# Mutating an antibody Fv against a molybdopterin synthase subunit

The target was the Staphylococcus molybdopterin synthase sulfur carrier subunit: MQILYFAELKEILKKNTEIIEINDSISVKQLKETINAKYPEVSEKTYQIAVNEEFVQDNDTVKNMDIVALIPPVSGG

The starting binder was an antibody Fv: VH: EVQLQQSGAELVRPGASVKLSCTASGFTSKFYLMHWVKQRPEQGLEWIGRILPLAGLAEYDPSFQGKATITADTSSNTAYLELSSLTSEDTAVYYCTREELFGERLVQYWGQGTSVTVSS VL: DIQMTQSPASLSASVGETVTITCRASGNIDNKLAWYQQKQGKSPQLLVYNADNLADGVPSRFSGSGSGTQYSLKINSLQPEDFGSYYCQHILGYDSYTFGGGTKLEVK

Here is the predicted structure of the unmutated complex.
């Protein structure tokens, strides 16, 4: 899957995109756990996840060929 | 039919500010970036920056930090470019262009351009 | 911060000739490069994305190629409507979407 990082996530990680290989599919919850394990520095950050033009919830599925955007909230809020 | 419609030409004095608009119609996705591009007379294209309107997140080329401010109003499908402390170097045509986040990430749709003339 | 060096800055050619325009990136851009055509007084139009994919409606006489830091746009058998300016752009960059300096293609 291809992950897109924006704003504070991009700045903290020093990258705007990344490819993470998965065998089949994982849940959005598992995706969050994977990112938090790989990048502890973002584990306390708030963001929404969009997959293929839709915002998704923890029990939704992400496939290996999906594009996944991690979208932080508007700052100042 | 998709369209980016930009605001009309501006004639402004040095030291003033100007705010340009770009209104999108016919697009169905909320997951896009709106870019702004500068072209001085008889010169090349310069990327100013972009905004993710869904989250209000703007980013700028370092050379436009402090000169340009990019905002958006999602309720009107409009992006804005504000230019401050205008000088003759800001005389240019300014384009908006749209990039979809999902798919091929094409910068395919361009506005018609807005001419800004800074004269004393 | 990636800089794009485009050459030549200007080029004269006749209808029916084949021309090549080049872009060099200051670092590897992994084919994240677009080519645009701009006719006098008009907005730019996308020709090529991801280095070698033609945009919809672009004639097959246009082709993009390259990898790493070096990229080219080739125009086979120039037509009268092909004269104008051409720009490369680094797309999907970390900090910037930098344009090359442009190439003005003029009739000889």

Residues are numbered sequentially along each chain. The site combined a largely hydrophobic surface, including target F6, A50, F55 and I67, with a polar stretch from target K10 to N16. The heavy-chain loops covered the first, with F31 in CDR-H1, L52, L54 and L57 in CDR-H2, and L101 and F102 in CDR-H3. Light-chain L92, G93 and Y94, in CDR-L3, hydrogen-bonded to the second.

All structures and binding effects here were computed, and only experiments could confirm them. Each step began from the running best, initially the starting binder.

## Step 1: heavy-chain L54V

With heavy-chain L54V, the modelled complex seemed much more tightly bound. Valine, a carbon shorter than leucine, still lay against target F55. Heavy-chain L52 now reached target I71 in place of heavy-chain F31, and heavy-chain L57 reached target P72 and V74. A close approach of like charges, heavy-chain E59 and target E11, also disappeared. The smaller side chain probably let CDR-H2 settle more snugly. The mutation was carried forward.

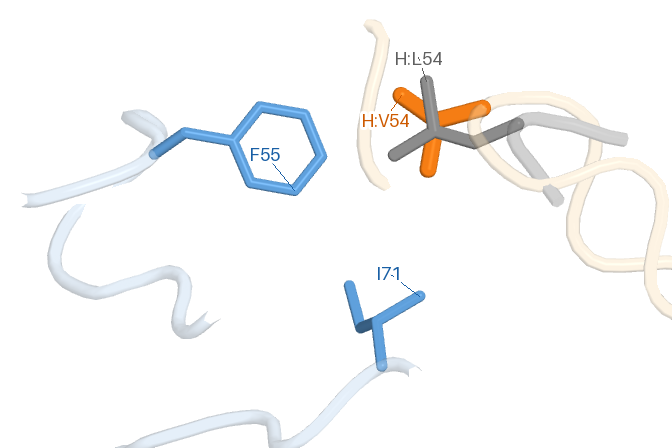
Heavy-chain L54V beside target F55 and I71, with the old side chain gray, the new one orange and target residues blue. Only one of the repeated predictions is pictured each time, with dashes for its possible hydrogen bonds; some don't hold up in repeat predictions, and the text doesn't count them.

## Step 2: heavy-chain S29G and K30R

The heavy-chain S29G and K30R changes hurt predicted binding badly and were dropped. Glycine gave up serine's hydrogen bond to target E53, while arginine lay against target N52, whereas lysine had only grazed target F55. The binder shifted, moving heavy-chain F31 off target A50, E54 and F55 and onto L4, I67 and A69. Either CDR-H1 mutation could have been responsible.

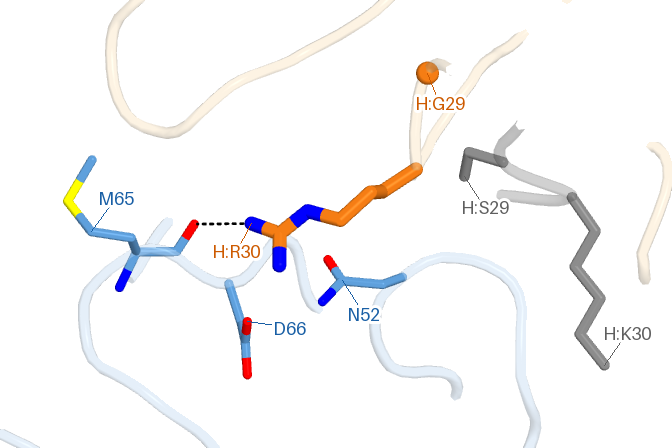
Heavy-chain S29G and K30R with target N52, M65 and D66, the old binder superimposed on the new pose.

## Step 3: heavy-chain F31Y

The binder bearing heavy-chain F31Y was predicted to engage the target far less tightly than the running best did. Phenylalanine had rested against target A50, E53, E54 and F55, but the tyrosine variant could not be placed reliably. The added hydroxyl may have lacked room or a hydrogen-bonding partner. Phenylalanine stayed.

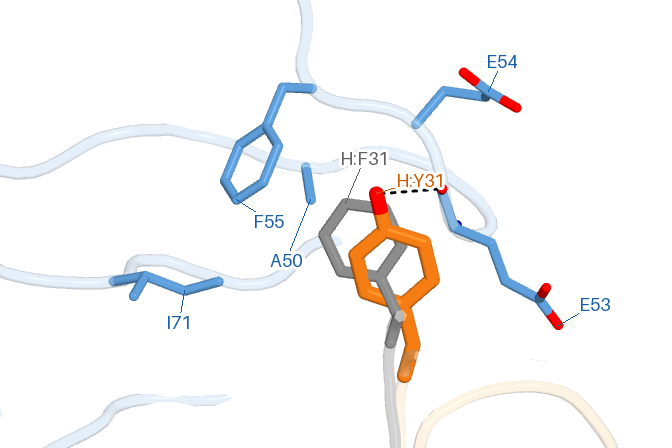
Heavy-chain F31Y with target A50, E53, E54, F55 and I71.

## Step 4: heavy-chain L52N and L101T

The prediction for heavy-chain L52N with L101T, in short, was much worse binding. Both leucines had touched target F6, with the first also meeting target I71 and the second target L4. Their polar replacements left no dependable binding arrangement. Loss of hydrophobic cover around target F6 was a plausible cause, though the two effects could not be separated. Neither mutation was kept.

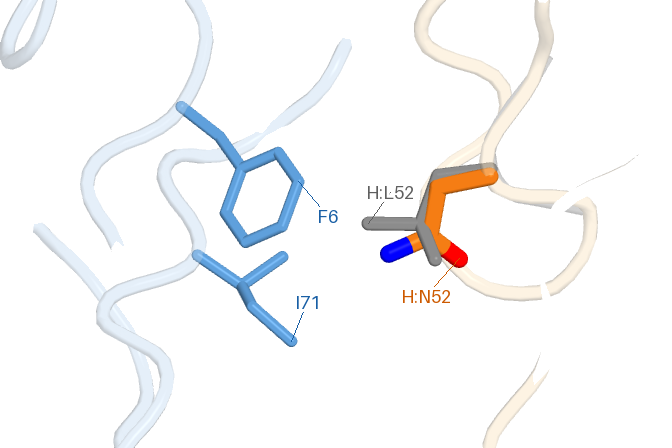
Heavy-chain L52N with target F6 and I71, the variant superimposed on the earlier pose.

## Step 5: heavy-chain R105E

With heavy-chain R105E, the binder was expected to grip the target far worse. This CDR-H3 arginine had only brushed target L4, and glutamate made no lasting contact. Yet heavy-chain F102 left target V51, and light-chain G93 and Y94 lost backbone hydrogen bonds to target N16 and K10, respectively. Direct contacts explained little, so the charge reversal may have disturbed the neighbouring loops. Arginine was retained.

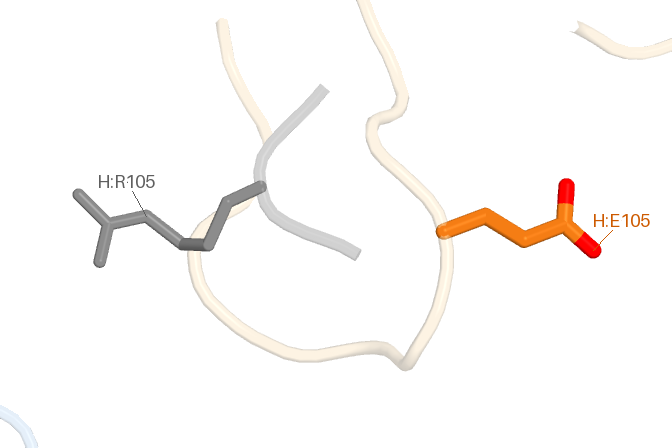
Heavy-chain R105E, the old binder superimposed on the new pose, with no target residue near enough to draw.

## Step 6: heavy-chain S29R and light-chain G93A

With heavy-chain S29R and light-chain G93A, the modelled complex seemed more loosely bound. Arginine replaced serine's hydrogen bond to target E53 with packing and a salt bridge. However, light-chain positions 92 and 93 lost their backbone hydrogen bonds to target N16, and light-chain Y94 lost hydrogen bonds to target E11 and the K10 backbone. Glycine may have allowed a loop shape that alanine resisted, but neither mutation was tested alone. Both were discarded.

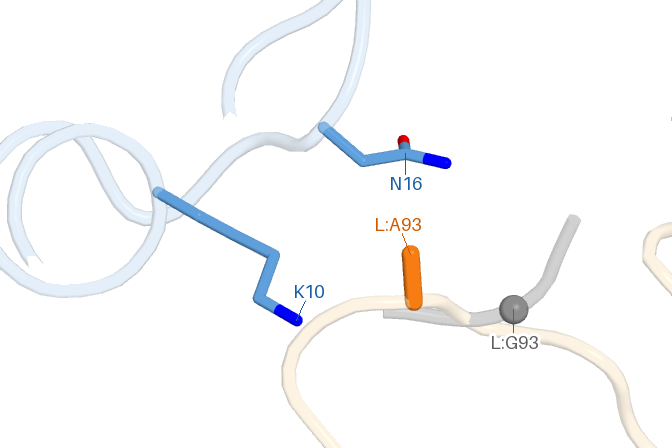
Light-chain G93A with target K10 and N16.

## Step 7: light-chain Y94N

The light-chain Y94N change hurt predicted binding. Tyrosine had spread across target K10, K14 and K15 while hydrogen-bonding to K10 and E11. Asparagine offered only a backbone hydrogen bond to target N16. A new salt bridge from light-chain D95 to target K10 apparently could not replace a broad ring lying along the lysines' hydrocarbon stems. Tyrosine stayed.

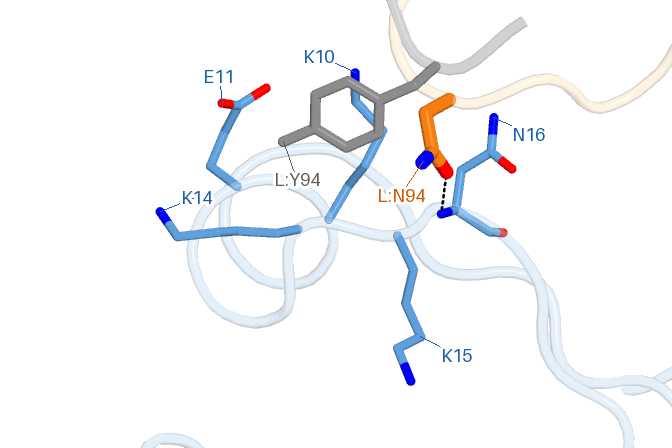
Light-chain Y94N with target K10, E11, K14, K15 and N16.

## Step 8: heavy-chain L57K

The binder bearing heavy-chain L57K was computed to engage the target far less tightly than the running best did. Leucine had covered target A7, P72 and V74, whereas the lysine variant had no reliable placement. These nonpolar residues presumably offered nothing to offset burying a charge. The mutation was rejected.

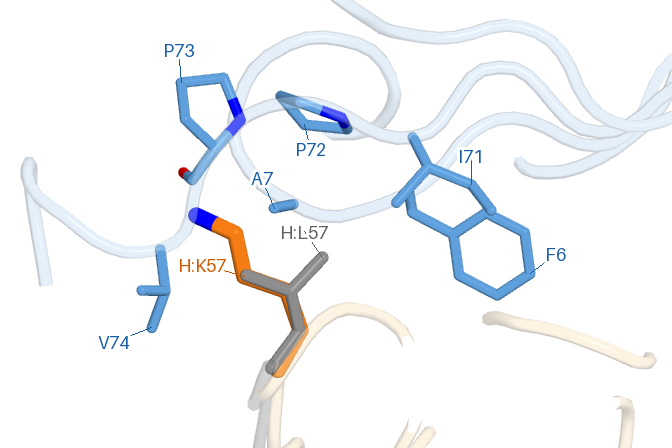
Heavy-chain L57K near target A7, P72 and V74, the variant superimposed on the earlier pose.

## Step 9: heavy-chain F102M

In brief, heavy-chain F102M was predicted to bind much worse. Phenylalanine had sat against target A50, V51, E53 and I67, and with methionine the binder's position became uncertain. Since methionine is also hydrophobic, the ring's flat, rigid shape probably mattered. The running best was unchanged.

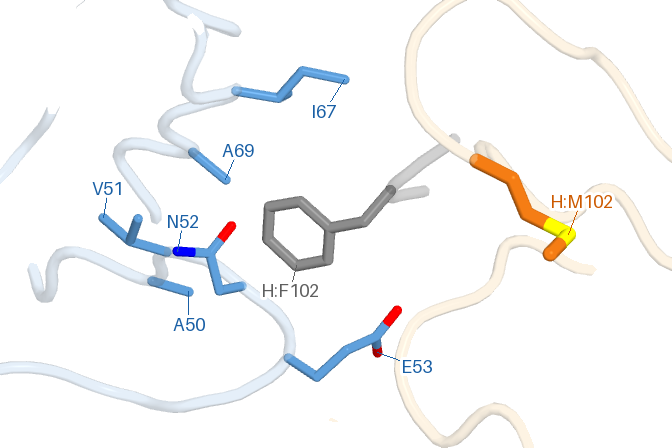
Heavy-chain F102M near target A50, V51, E53 and I67, the variant superimposed on the earlier pose.

## Step 10: heavy-chain L101I

With heavy-chain L101I, the binder was expected to grip the target about the same. Isoleucine kept the contact with target F6 but lost that with L4. Heavy-chain F31 regained target I71, while heavy-chain E59 moved near the like-charged target E11. An equally large hydrophobic side chain seemed acceptable, but it brought no clear advantage and leucine remained.

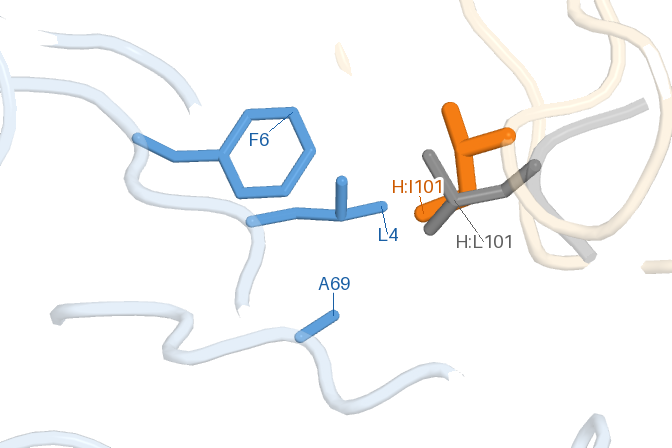
Heavy-chain L101I with target L4, F6 and A69.

## Step 11: heavy-chain F102L

With heavy-chain F102L, the modelled complex seemed far more loosely bound. No trustworthy arrangement replaced the ring's contacts with target A50, V51, E53 and I67. Branched leucine, like flexible methionine, apparently could not reproduce the broad aromatic face. The mutation was set aside.

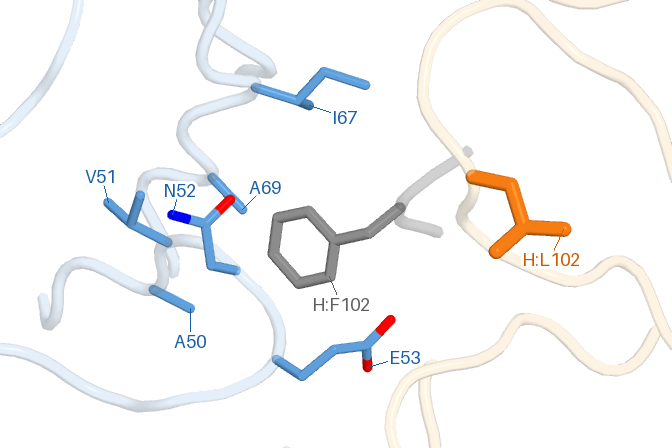
Heavy-chain F102L near target A50, V51, E53 and I67, the variant superimposed on the earlier pose.

## Step 12: light-chain K32Y

The light-chain K32Y change helped predicted binding. This CDR-L1 lysine had made no persistent contact, whereas tyrosine leaned on target T17. Light-chain L92 exchanged its backbone hydrogen bond to target N16 for packing against N16 and T17. Light-chain Y94 gained packing with target E11, but lost it with target K15, along with its hydrogen bond to the target K10 backbone. The new ring probably extended the interface enough to outweigh these losses. The mutation joined heavy-chain L54V in the running best.

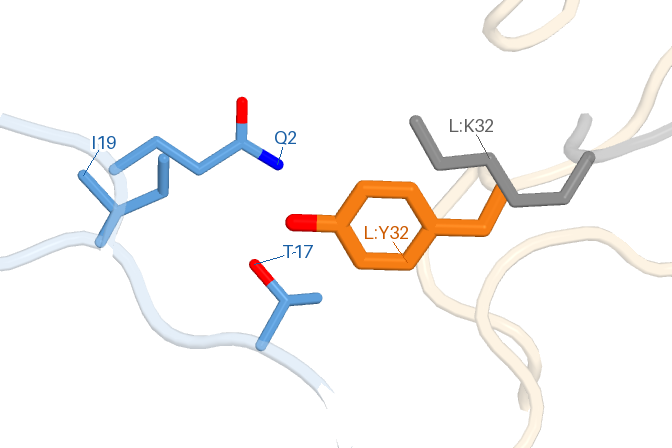
Light-chain K32Y with target Q2, T17 and I19.

## Step 13: heavy-chain R50K and light-chain L92A

The binder bearing heavy-chain R50K and light-chain L92A was predicted to engage the target far less tightly than the running best did. Lysine lost arginine's glancing contacts with target F6 and N16. Alanine restored a backbone hydrogen bond to target N16 but surrendered leucine's packing against N16 and T17. Light-chain Y32 also left target T17, and light-chain G93 and Y94 lost hydrogen bonds to target N16 and E11, respectively. The leucine may have supported this whole patch, although its share was not isolated. Both mutations were dropped.

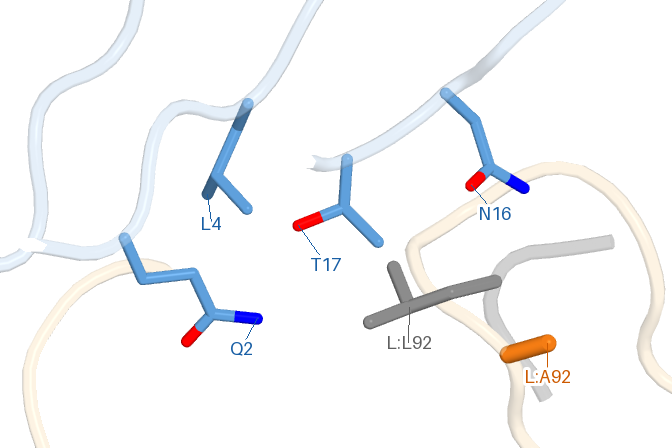
Light-chain L92A with target Q2, L4, N16 and T17.

## Step 14: heavy-chain L57I and G103S

For heavy-chain L57I with G103S, the short prediction was better binding. Isoleucine kept leucine's contact with target A7 but not those with P72 and V74. Serine, like glycine, only skimmed target I67, and heavy-chain E59 came near the like-charged target E11. These contacts did not explain the gain, and neither mutation could be credited alone. Both were carried forward.

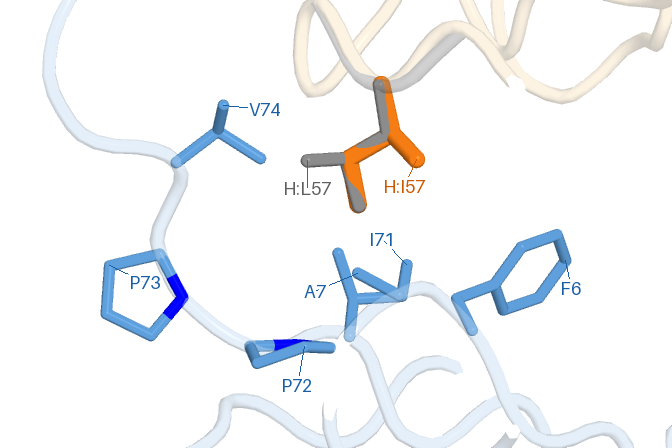
Heavy-chain L57I near target F6, A7, P72 and V74.

## Step 15: heavy-chain L101A

With heavy-chain L101A, the binder was expected to grip the target much worse. Leucine had spanned target L4 and F6, while alanine held no stable contact. Heavy-chain R50 gained a hydrogen bond to target N16 and heavy-chain F102 reached target N52, evidently without compensating. Given that isoleucine had been tolerated, the position seemed to need hydrophobic bulk. Leucine stayed.

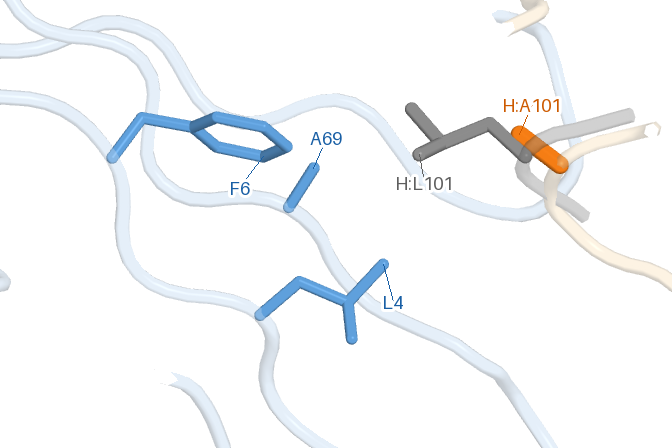
Heavy-chain L101A with target L4, F6 and A69.

## Step 16: heavy-chain F102L

With heavy-chain F102L, now made in the updated running best, the modelled complex again seemed far more loosely bound. The ring had by then touched target A69 as well as A50, V51, E53 and I67, and without it the binder could not be positioned with confidence. The intervening mutations had apparently not eased the need for phenylalanine, which was kept.

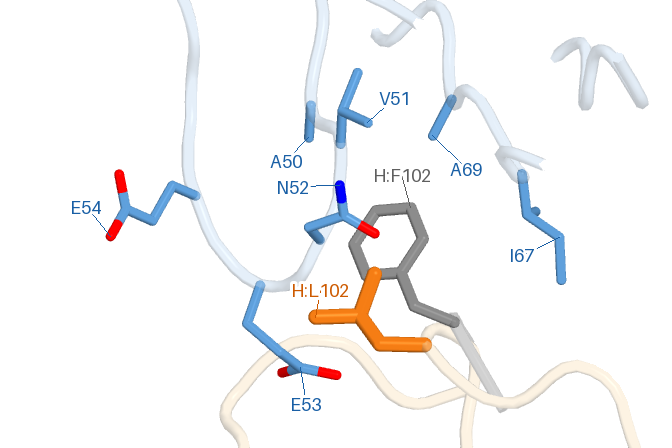
Heavy-chain F102L near target A50, V51, E53, I67 and A69, the variant superimposed on the earlier pose.

## Step 17: heavy-chain I57Y

The heavy-chain I57Y change hurt predicted binding. Tyrosine still touched target A7, but heavy-chain E59 lost its hydrogen bond to that residue's backbone, while light-chain L92 regained a backbone hydrogen bond to target N16. The larger ring may have crowded a spot better suited to a compact aliphatic side chain. Isoleucine remained.

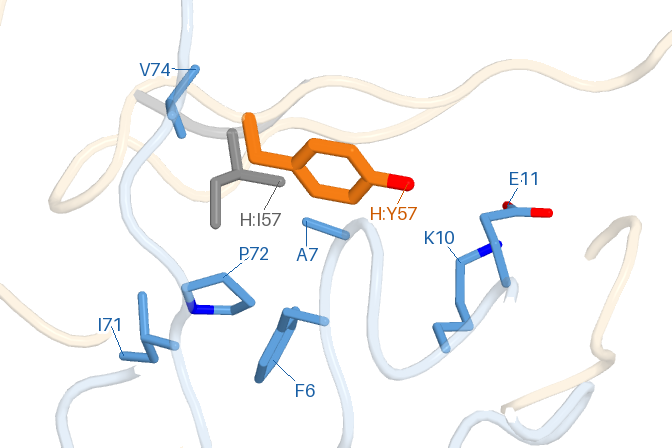
Heavy-chain I57Y near target A7, K10, E11, P72 and V74.

## The final design

The overall best, reached in step 14, carried heavy-chain L54V, L57I and G103S with light-chain K32Y. It was predicted to bind far better than the starting binder, and its interface was modelled with confidence.

Its sequence was: VH: EVQLQQSGAELVRPGASVKLSCTASGFTSKFYLMHWVKQRPEQGLEWIGRILPVAGIAEYDPSFQGKATITADTSSNTAYLELSSLTSEDTAVYYCTREELFSERLVQYWGQGTSVTVSS VL: DIQMTQSPASLSASVGETVTITCRASGNIDNYLAWYQQKQGKSPQLLVYNADNLADGVPSRFSGSGSGTQYSLKINSLQPEDFGSYYCQHILGYDSYTFGGGTKLEVK

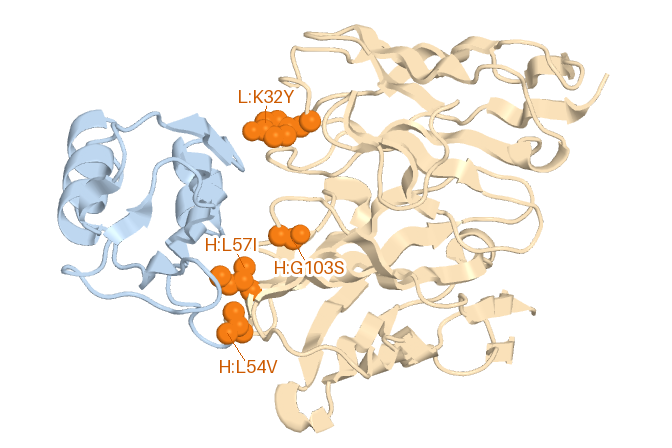
The final complex, with the target pale blue, the binder pale orange and side chains that differ from the start as orange spheres.

## What this target wants from a binder

The predictions favored a closely fitted hydrophobic core from the heavy chain. This meant phenylalanine at heavy-chain 31 and 102, around target A50 and E53, and leucine or isoleucine at heavy-chain 101, sharing target F6 with heavy-chain L52. Valine was preferred to leucine at heavy-chain 54, against target F55. Heavy-chain 57 suited an aliphatic residue against target A7, with isoleucine doing best in company with heavy-chain S103.

Along the polar stretch, the predictions favored tyrosine at light-chain 32, against target T17, and at light-chain 94, across target K10, E11 and K14. They also supported keeping heavy-chain S29 and R50 and light-chain L92 and G93, though only through paired mutations.

The changes they disfavored in the heavy chain were a ring hydroxyl at 31, lysine or tyrosine at 57, truncation at 101, loss of the ring at 102 and charge reversal at 105. In the light chain, they disfavored trading Y94 for asparagine. A new salt bridge or hydrogen bond did not ensure better predicted binding when established contacts were lost along with it.